Student: The target is a Gfa-like protein: MNDRIRTGGCLCGAVRYEVSGEPYIAGLCHCTKCRKLTGSAFSATANWRQDQFVMTGSVQTYDRRQFCPACGSRLFFLFEGGMEIFLGTLDDAPYGITPHLEVWTTRREPWLPQMPGVDTHEQNPPPL
The starting antibody Fv is: VH: QVQLQQSGPRLVRPSQTLSLTCAISGDSVSADKIYWNWIRQSPSRGLEWLGYTMNQDEWVNDYAVSVKSRITVNPDTSRNQFTLQLNSVTPEDTALYYCAREGPYTPPEYWGQGTLVTVSS VL: QSALTQPASVSGSPGQSITISCTGTSSDIGRYNFVSWYQQHPDKAPKVLLYYVSVRASGVSSRFSGSKSGNTASLTISGLQAEDQADYHCSSYNTNNELVFGGGTKLTVL

Backbone model:
């Protein structure tokens, strides 16, 4: 069975990674922390299991959030068993990943349309 | 290594308040995106989620509808623990009570040892 | 009454495959993919096997697999072993943001 391979990394190239297979969660978050972490009005991420992920280079960590110390690119959120990856760090957009979850929509900017056909939550989704 | 250690009384009389404590090691109760849950188990009702506390933009609580009028779950950042208070208990609250840590994007994976609480006269 | 319906018991012989069902409604299992499965041995806390319908928790054997169709989720255990004898619980979330569980299934390995 052939798994799709996607590559990505930070802006300067000091951190590179590869993910194999499809992510099992992909979503948008409008919460205040996600906005401050990205400098954007929302975050867009997808999750892979740890055995789907490899990287080279060195990251720094703030409260499980990993970034390139050389260029500051925000890359990963580390959790037990896996990695949440900011979609914008993948190479070769478009990525073939469709978000199915949108959370903290009570903070969505009025000028952003709601994503059609996704699970939408005013705050956190149900805990997994 | 995350570990959850429970403490509290094992016998409570009807109409009193049931109070349990879950001490955390290997993580912080204020850690971002972590849900600190209470779940109980009885032969008649099986596993039953009671509620959680978690720290995100602010401290957020959510409780099961069946107990919402009687329950409080509070963090204690100075002792790195969280508590369950269940008011006005009846014999139907007799159960094995668990605390559980639920990480981001995962179900509750770390459970305390369980505390069997009997509510009787 | 548990929010999700599981058979009270199932049994199988070593080496066989068995399937445990978990049936809910369009307001929980039918709405979301937040289905989890837990294994519980006597006098032990539940141990998560699967979450998000089919994602195996760290260290869980590939003999455990999950699926969902409509309002019913399924746990399949292949290559049944004596150590699989335990209680199995399913969970989901409902539209009230509550974690709800099935009544549990006792698996006996004969």
């Amino acid at each position: 069975m052939n798994d799709r391979i996607r590559t990505g990394g930070c802006l300067c190239g000091a951190v590179r990674y590869e993910v194999s297979g499809e992510p099992y969660i992909a979503g948008l978050c409008h919460c205040t922390k996600c906005r401050k972490l990205t400098g954007s009005a929302f975050s867009a991420t997808a999750n892979w299991r740890q055995d789907q992920f490899v990287m080279t280079g060195s990251v720094q960590t703030y409260d499980r959030r990993q970034f390139c110390p050389a260029c500051g690119s925000r890359l990963f959120f580390l959790f037990e068993g896996g990695m949440e990856i900011f979609l914008g760090t993948l190479d070769d957009a478009p990525y073939g990943i469709t978000p199915h979850l949108e959370v903290w929509t009570t903070r969505r900017e009025p000028w952003l349309p709601q994503m059609p056909g996704v699970d939408t939550h005013e705050q956190n989704p149900p805990p997994l | 290594q995350v570990q959850l250690q429970q403490s509290g009384p094992r016998l409570v009389r009807p109409s009193q308040t049931l109070s349990l404590t879950c001490a955390i090691s290997g993580d912080s109760v204020s850690a971002d995106k972590i849900y600190w849950n209470w779940i109980r188990q009885s032969p008649s009702r099986g596993l039953e989620w009671l509620g959680y506390t978690m720290n995100q933009d602010e401290w957020v609580n959510d409780y099961a509808v069946s107990v919402k009028s009687r329950i409080t779950v509070n963090p204690d950042t100075s002792r790195n623990q969280f508590t369950l208070q269940l008011n006005s208990v009846t014999p139907e609250d007799t159960a094995l009570y668990y605390c559980a840590r639920e990480g981001p994007y995962t179900p509750p994976e770390y459970w305390g040892q369980g505390t069997l609480v009997t509510v009787s006269s | 009454q548990s929010a999700l319906t599981q058979p009270a018991s199932v049994s199988g012989s070593p080496g066989q495959s068995i399937t445990i069902s978990c049936t809910g409604t369009s307001s929980d299992i039918g709405r979301y993919n937040f289905v989890s499965w837990y294994q519980q041995h006597p006098d032990k806390a539940p141990k998560v096997l699967l979450y998000y319908v089919s994602v195996r928790a760290s260290g869980v054997s590939s003999r455990f697999s999950g699926s969902k169709s409509g309002n019913t989720a399924s746990l399949t255990i292949s290559g049944l072993q004596a150590e699989d004898q335990a209680d199995y619980h399913c969970s989901s979330y409902n539209t009230n943001n509550e974690l709800v569980f099935g009544g549990g299934t006792k698996l006996t390995v004969l």
Where do they meet?

Tutor: Numbering is sequential along each chain; binder residues carry VH or VL, and all others are the target's. VH meets charged K33, R65 and R107 and the strand aromatics F77 and F79. VL covers Y24 and I25, and both chains surround the tail, P126 to L128. All structures and outcomes here are computed predictions, not measurements.

Student: Tell me whether VH P104→W affects binding.

Tutor: It seems to: predicted binding improves greatly. In CDR-H3, proline rests against F77 and F79. Tryptophan keeps F79 and reaches C29 and P125, so its broad ring probably fills space that proline leaves empty. This variant becomes the reference, the design each trial builds on and is judged against.

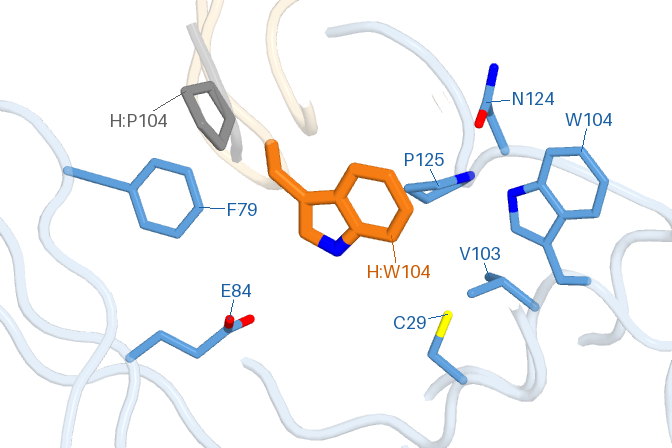
VH P104→W, old side chain gray and new orange, with target C29, F79 and P125 in blue. Here and below, any dashes link polar atoms that lie close in one sampled model; the text follows the consensus of the predictions, so the two can differ.

Student: Tag VH K33→L + VH E102→W as better, worse or tie.

Tutor: Worse, by prediction. In CDR-H1, leucine keeps F77 but loses lysine's F79 contact and salt bridge to E84. In CDR-H3, tryptophan stays against the tail without glutamate's hydrogen bond to the L128 backbone. Either loss could matter.

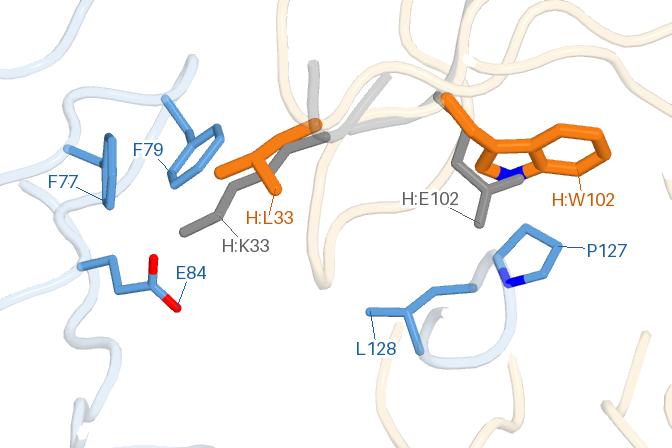
VH K33→L + VH E102→W, with target F77, E84 and L128.

Student: If we make VH V60→Q, do we lose affinity?

Tutor: Yes, predicted affinity falls sharply. This CDR-H2 valine touches target W104 and Q123; glutamine keeps only the first. Nearby, VH E58 loses its bonds to R107 and Q123, suggesting that the longer, polar side chain unsettles the loop.

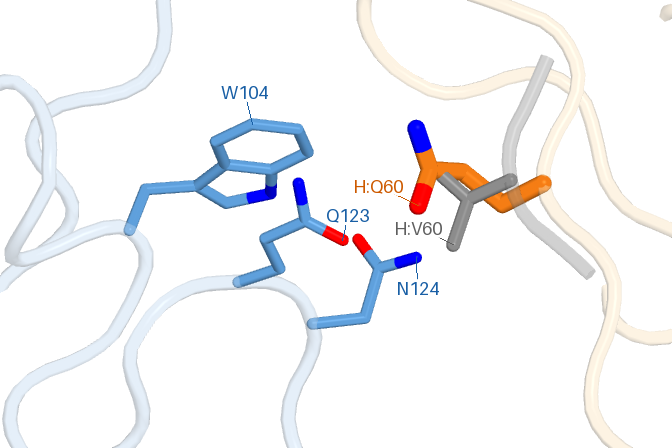
VH V60→Q, with target W104 and Q123.

Student: Is VH Y35→F + VH R101→T likely to harm binding?

Tutor: Yes, it is predicted to be harmful. Lacking a hydroxyl, the CDR-H1 phenylalanine keeps P127 but loses the hydrogen bond to the P125 backbone. Threonine removes a CDR-H3 positive charge near R64 and makes no lasting contact. The missing bond is a plausible cause, though neither mutation is tested alone.

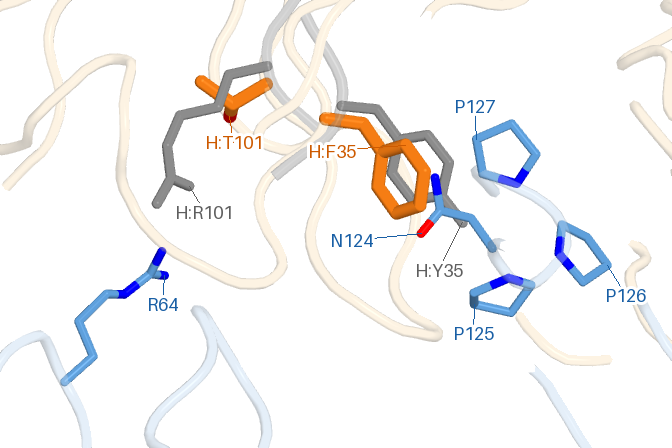
VH Y35→F + VH R101→T, with target R64, P125 and P127.

Student: Is it true that VH A31→S + VL Y93→G would leave binding unaffected?

Tutor: No, modelled binding rises, making this the reference. The CDR-H1 serine grazes D63 as well as R64, while glycine gives up most of the CDR-L3 tyrosine's contact with P126 and P127. VH Q56 gains hydrogen bonds to target K33, W104 and N124, so the loops may settle differently, but the credit belongs to the pair.

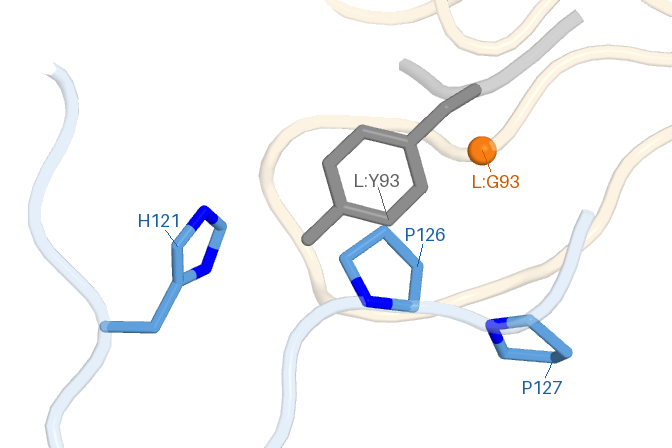
VL Y93→G, with target P126 and P127.

Student: Tell me whether VH E102→W + VL N97→Q affects binding.

Tutor: It doesn't appear to in the predictions, so the reference stays. Tryptophan loses L128, while the CDR-L3 glutamine retains N124 and P126 and adds a hydrogen bond to H121. These changes may cancel, or both may matter little.

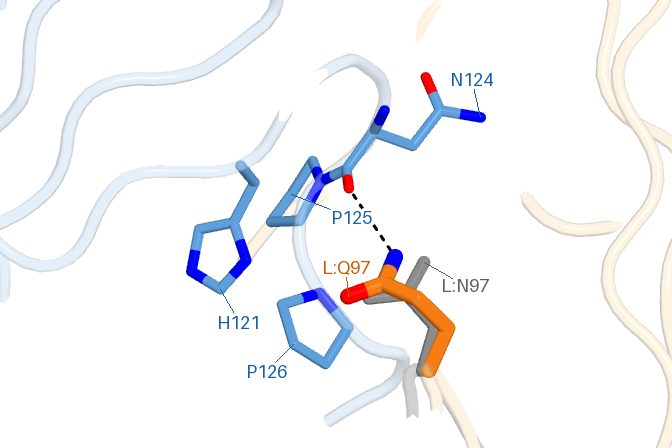
VL N97→Q, with target H121, N124 and P126.

Student: Better, worse or tie for VH I34→L?

Tutor: A predicted tie, and it isn't carried forward. Both side chains lie against R64 from CDR-H1, and their matching size and hydrophobicity probably make them interchangeable.

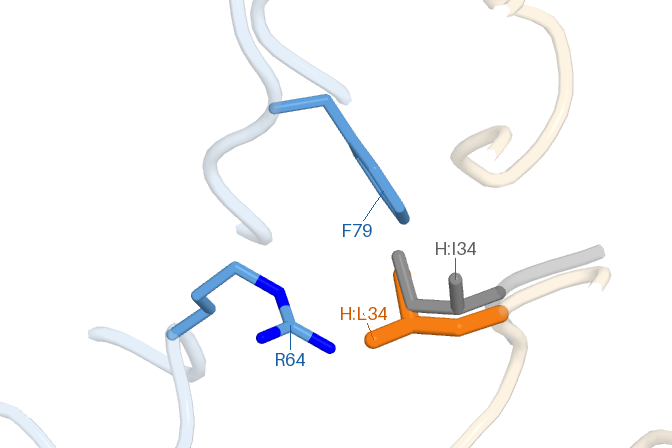
VH I34→L, with target R64 and F79.

Student: If we make VH I34→L + VH N55→Y, do we lose affinity?

Tutor: Yes, computed affinity falls. Leucine still meets R64 and is neutral alone, which points to the CDR-H2 tyrosine. Like asparagine, it only brushes target K33, but neighbouring VH Q56 loses hydrogen bonds to target K33 and W104. The bulky ring may disturb the loop.

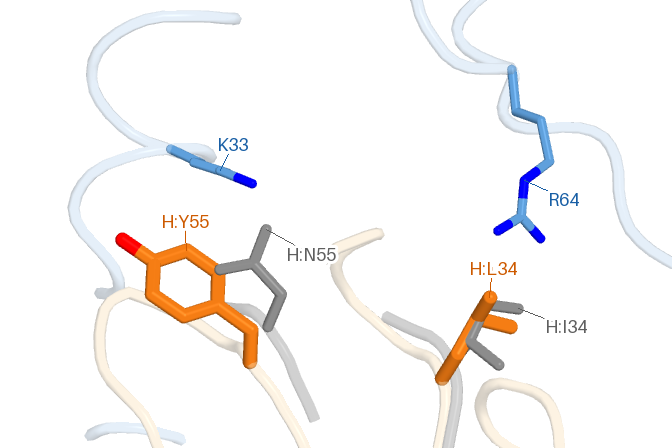
VH I34→L + VH N55→Y, with target K33 and R64.

Student: Is VL Y32→S + VL Y52→F likely to be harmful?

Tutor: No, it is expected to be neutral, leaving the reference unchanged. Serine gives up the CDR-L1 tyrosine's contacts with D119 and H121. In CDR-L2, phenylalanine keeps Y24 and I25 and adds L128, so the hydroxyl there seems dispensable.

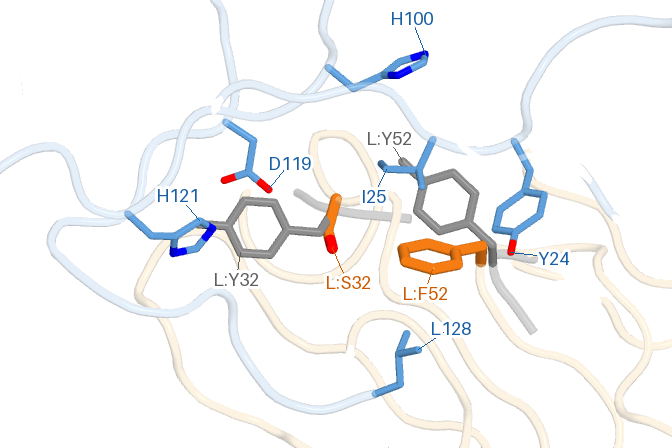
VL Y32→S + VL Y52→F, with target Y24, I25, D119 and H121.

Student: Would VH M54→S + VH E102→G leave binding unaffected?

Tutor: No, predicted binding rises, and this becomes the reference. The CDR-H2 serine, like methionine, only skims N124, and glycine abandons glutamate's contacts with P127 and L128. Those local changes don't explain the gain. Smaller residues may let others fit more closely: VH D32 gains a salt bridge to R64, and VH E58 a hydrogen bond to Q123.

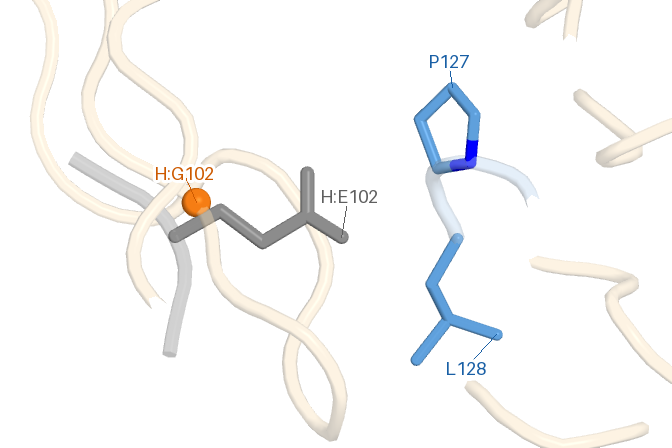
VH E102→G, with target P127 and L128.

Student: How would you tag VH P107→G + VL R31→K?

Tutor: A tie in the predictions, so neither is kept. Glycine loosens the CDR-H3 proline's contact with L128, while the CDR-L1 lysine preserves arginine's positive charge and salt bridge to D119.

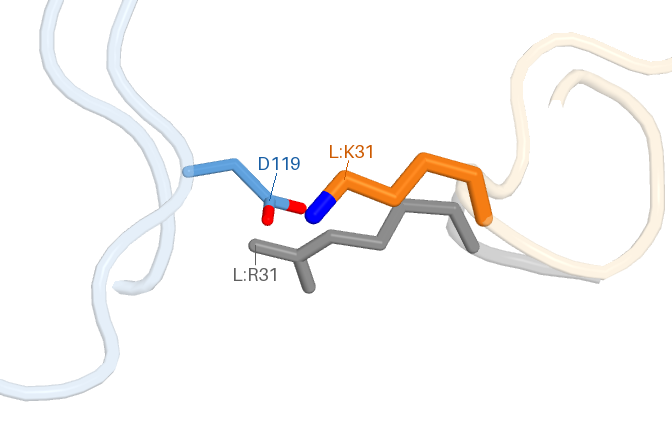
VL R31→K, with target D119.

Student: Do we lose affinity with VH D57→I + VL E98→W?

Tutor: Yes, modelled affinity drops steeply. The CDR-H2 aspartate hydrogen-bonds to target T32 and K33 and forms a salt bridge with R107; nonpolar isoleucine can do neither. The CDR-L3 glutamate hardly reaches P127, whereas tryptophan covers P125 to P127, but VH Y35 loses its hold there. Lost polar bonds, crowding at the tail or both could be responsible.

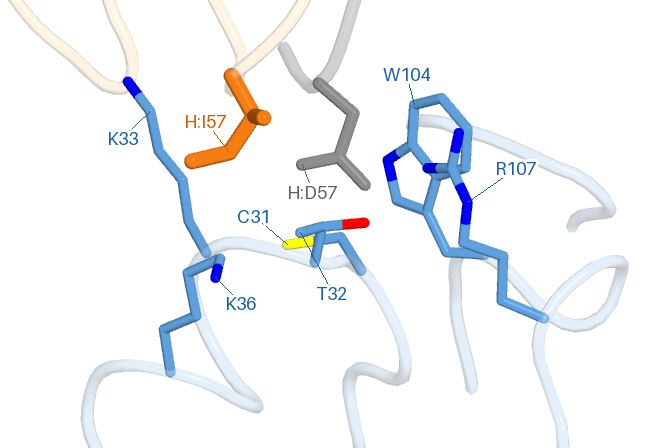
VH D57→I, with target T32, K33 and R107.

Student: Is VH Y105→R + VL R31→Y likely to be harmful?

Tutor: Yes, binding is predicted to weaken. In CDR-H3, arginine bonds with E84 and N47 but lacks tyrosine's contact with F79. In CDR-L1, tyrosine trades the D119 salt bridge for a hydrogen bond and packing. This trial cannot separate their costs.

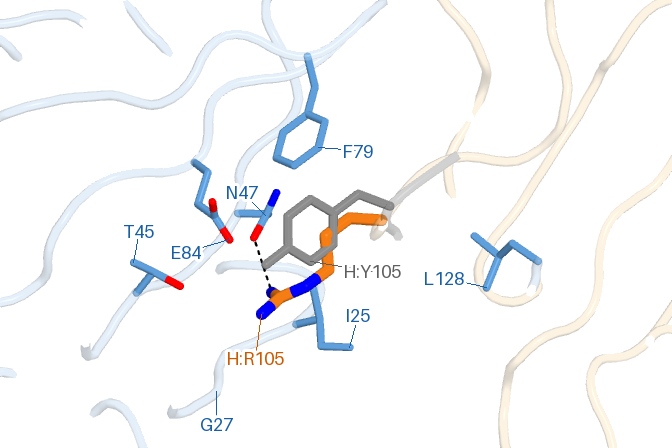
VH Y105→R, with target N47, F79 and E84.

Student: Is it true that VH E109→Y would leave binding unaffected?

Tutor: Yes, predicted binding is essentially unchanged, and the reference stands. Both residues touch E80 from CDR-H3. Tyrosine removes a negative charge beside that acid, but the repulsion apparently costs little.

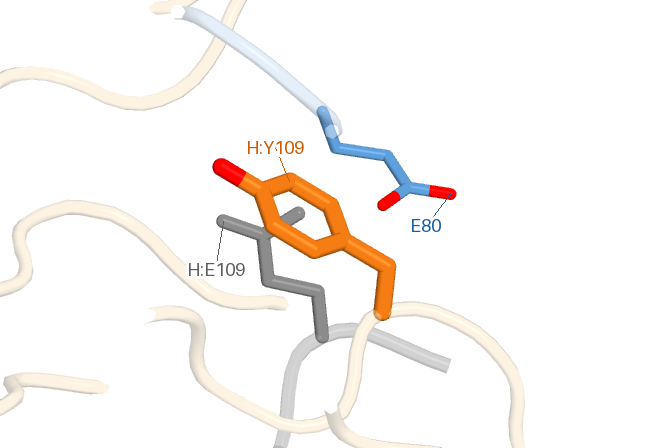
VH E109→Y, with target E80.

Student: Which design ranks highest overall?

Tutor: The one carrying VH A31→S + VH M54→S + VH E102→G + VH P104→W + VL Y93→G. It is predicted to bind far better than the start, with a confidently modelled interface.
Its sequence is: VH: QVQLQQSGPRLVRPSQTLSLTCAISGDSVSSDKIYWNWIRQSPSRGLEWLGYTSNQDEWVNDYAVSVKSRITVNPDTSRNQFTLQLNSVTPEDTALYYCARGGWYTPPEYWGQGTLVTVSS VL: QSALTQPASVSGSPGQSITISCTGTSSDIGRYNFVSWYQQHPDKAPKVLLYYVSVRASGVSSRFSGSKSGNTASLTISGLQAEDQADYHCSSGNTNNELVFGGGTKLTVL

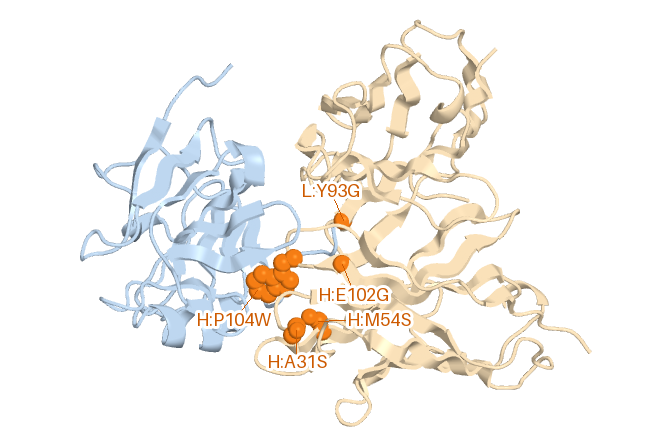
The final complex, target pale blue and binder pale orange, with side chains that differ from the start as orange spheres.

Student: What does this target want from a binder?

Tutor: The clearest predicted preferences are a large aromatic at VH 104, which ends up against target C29, V103, W104, N124 and P125, and compact, hydrophobic VH V60 beside target W104.

On the weaker evidence of paired mutations, the predictions favor acidic VH D57 facing T32 and R107, basic VH K33 facing E84, the VH Y35 hydroxyl at the P125 backbone, and the VH Y105 ring on F79. They also favor small residues at VH 31 with VL 93, and at VH 54 with VH 102.

They argue against glutamine at VH 60, a bulky ring at VH 55, and replacing those charged or hydrogen-bonding anchors with nonpolar side chains.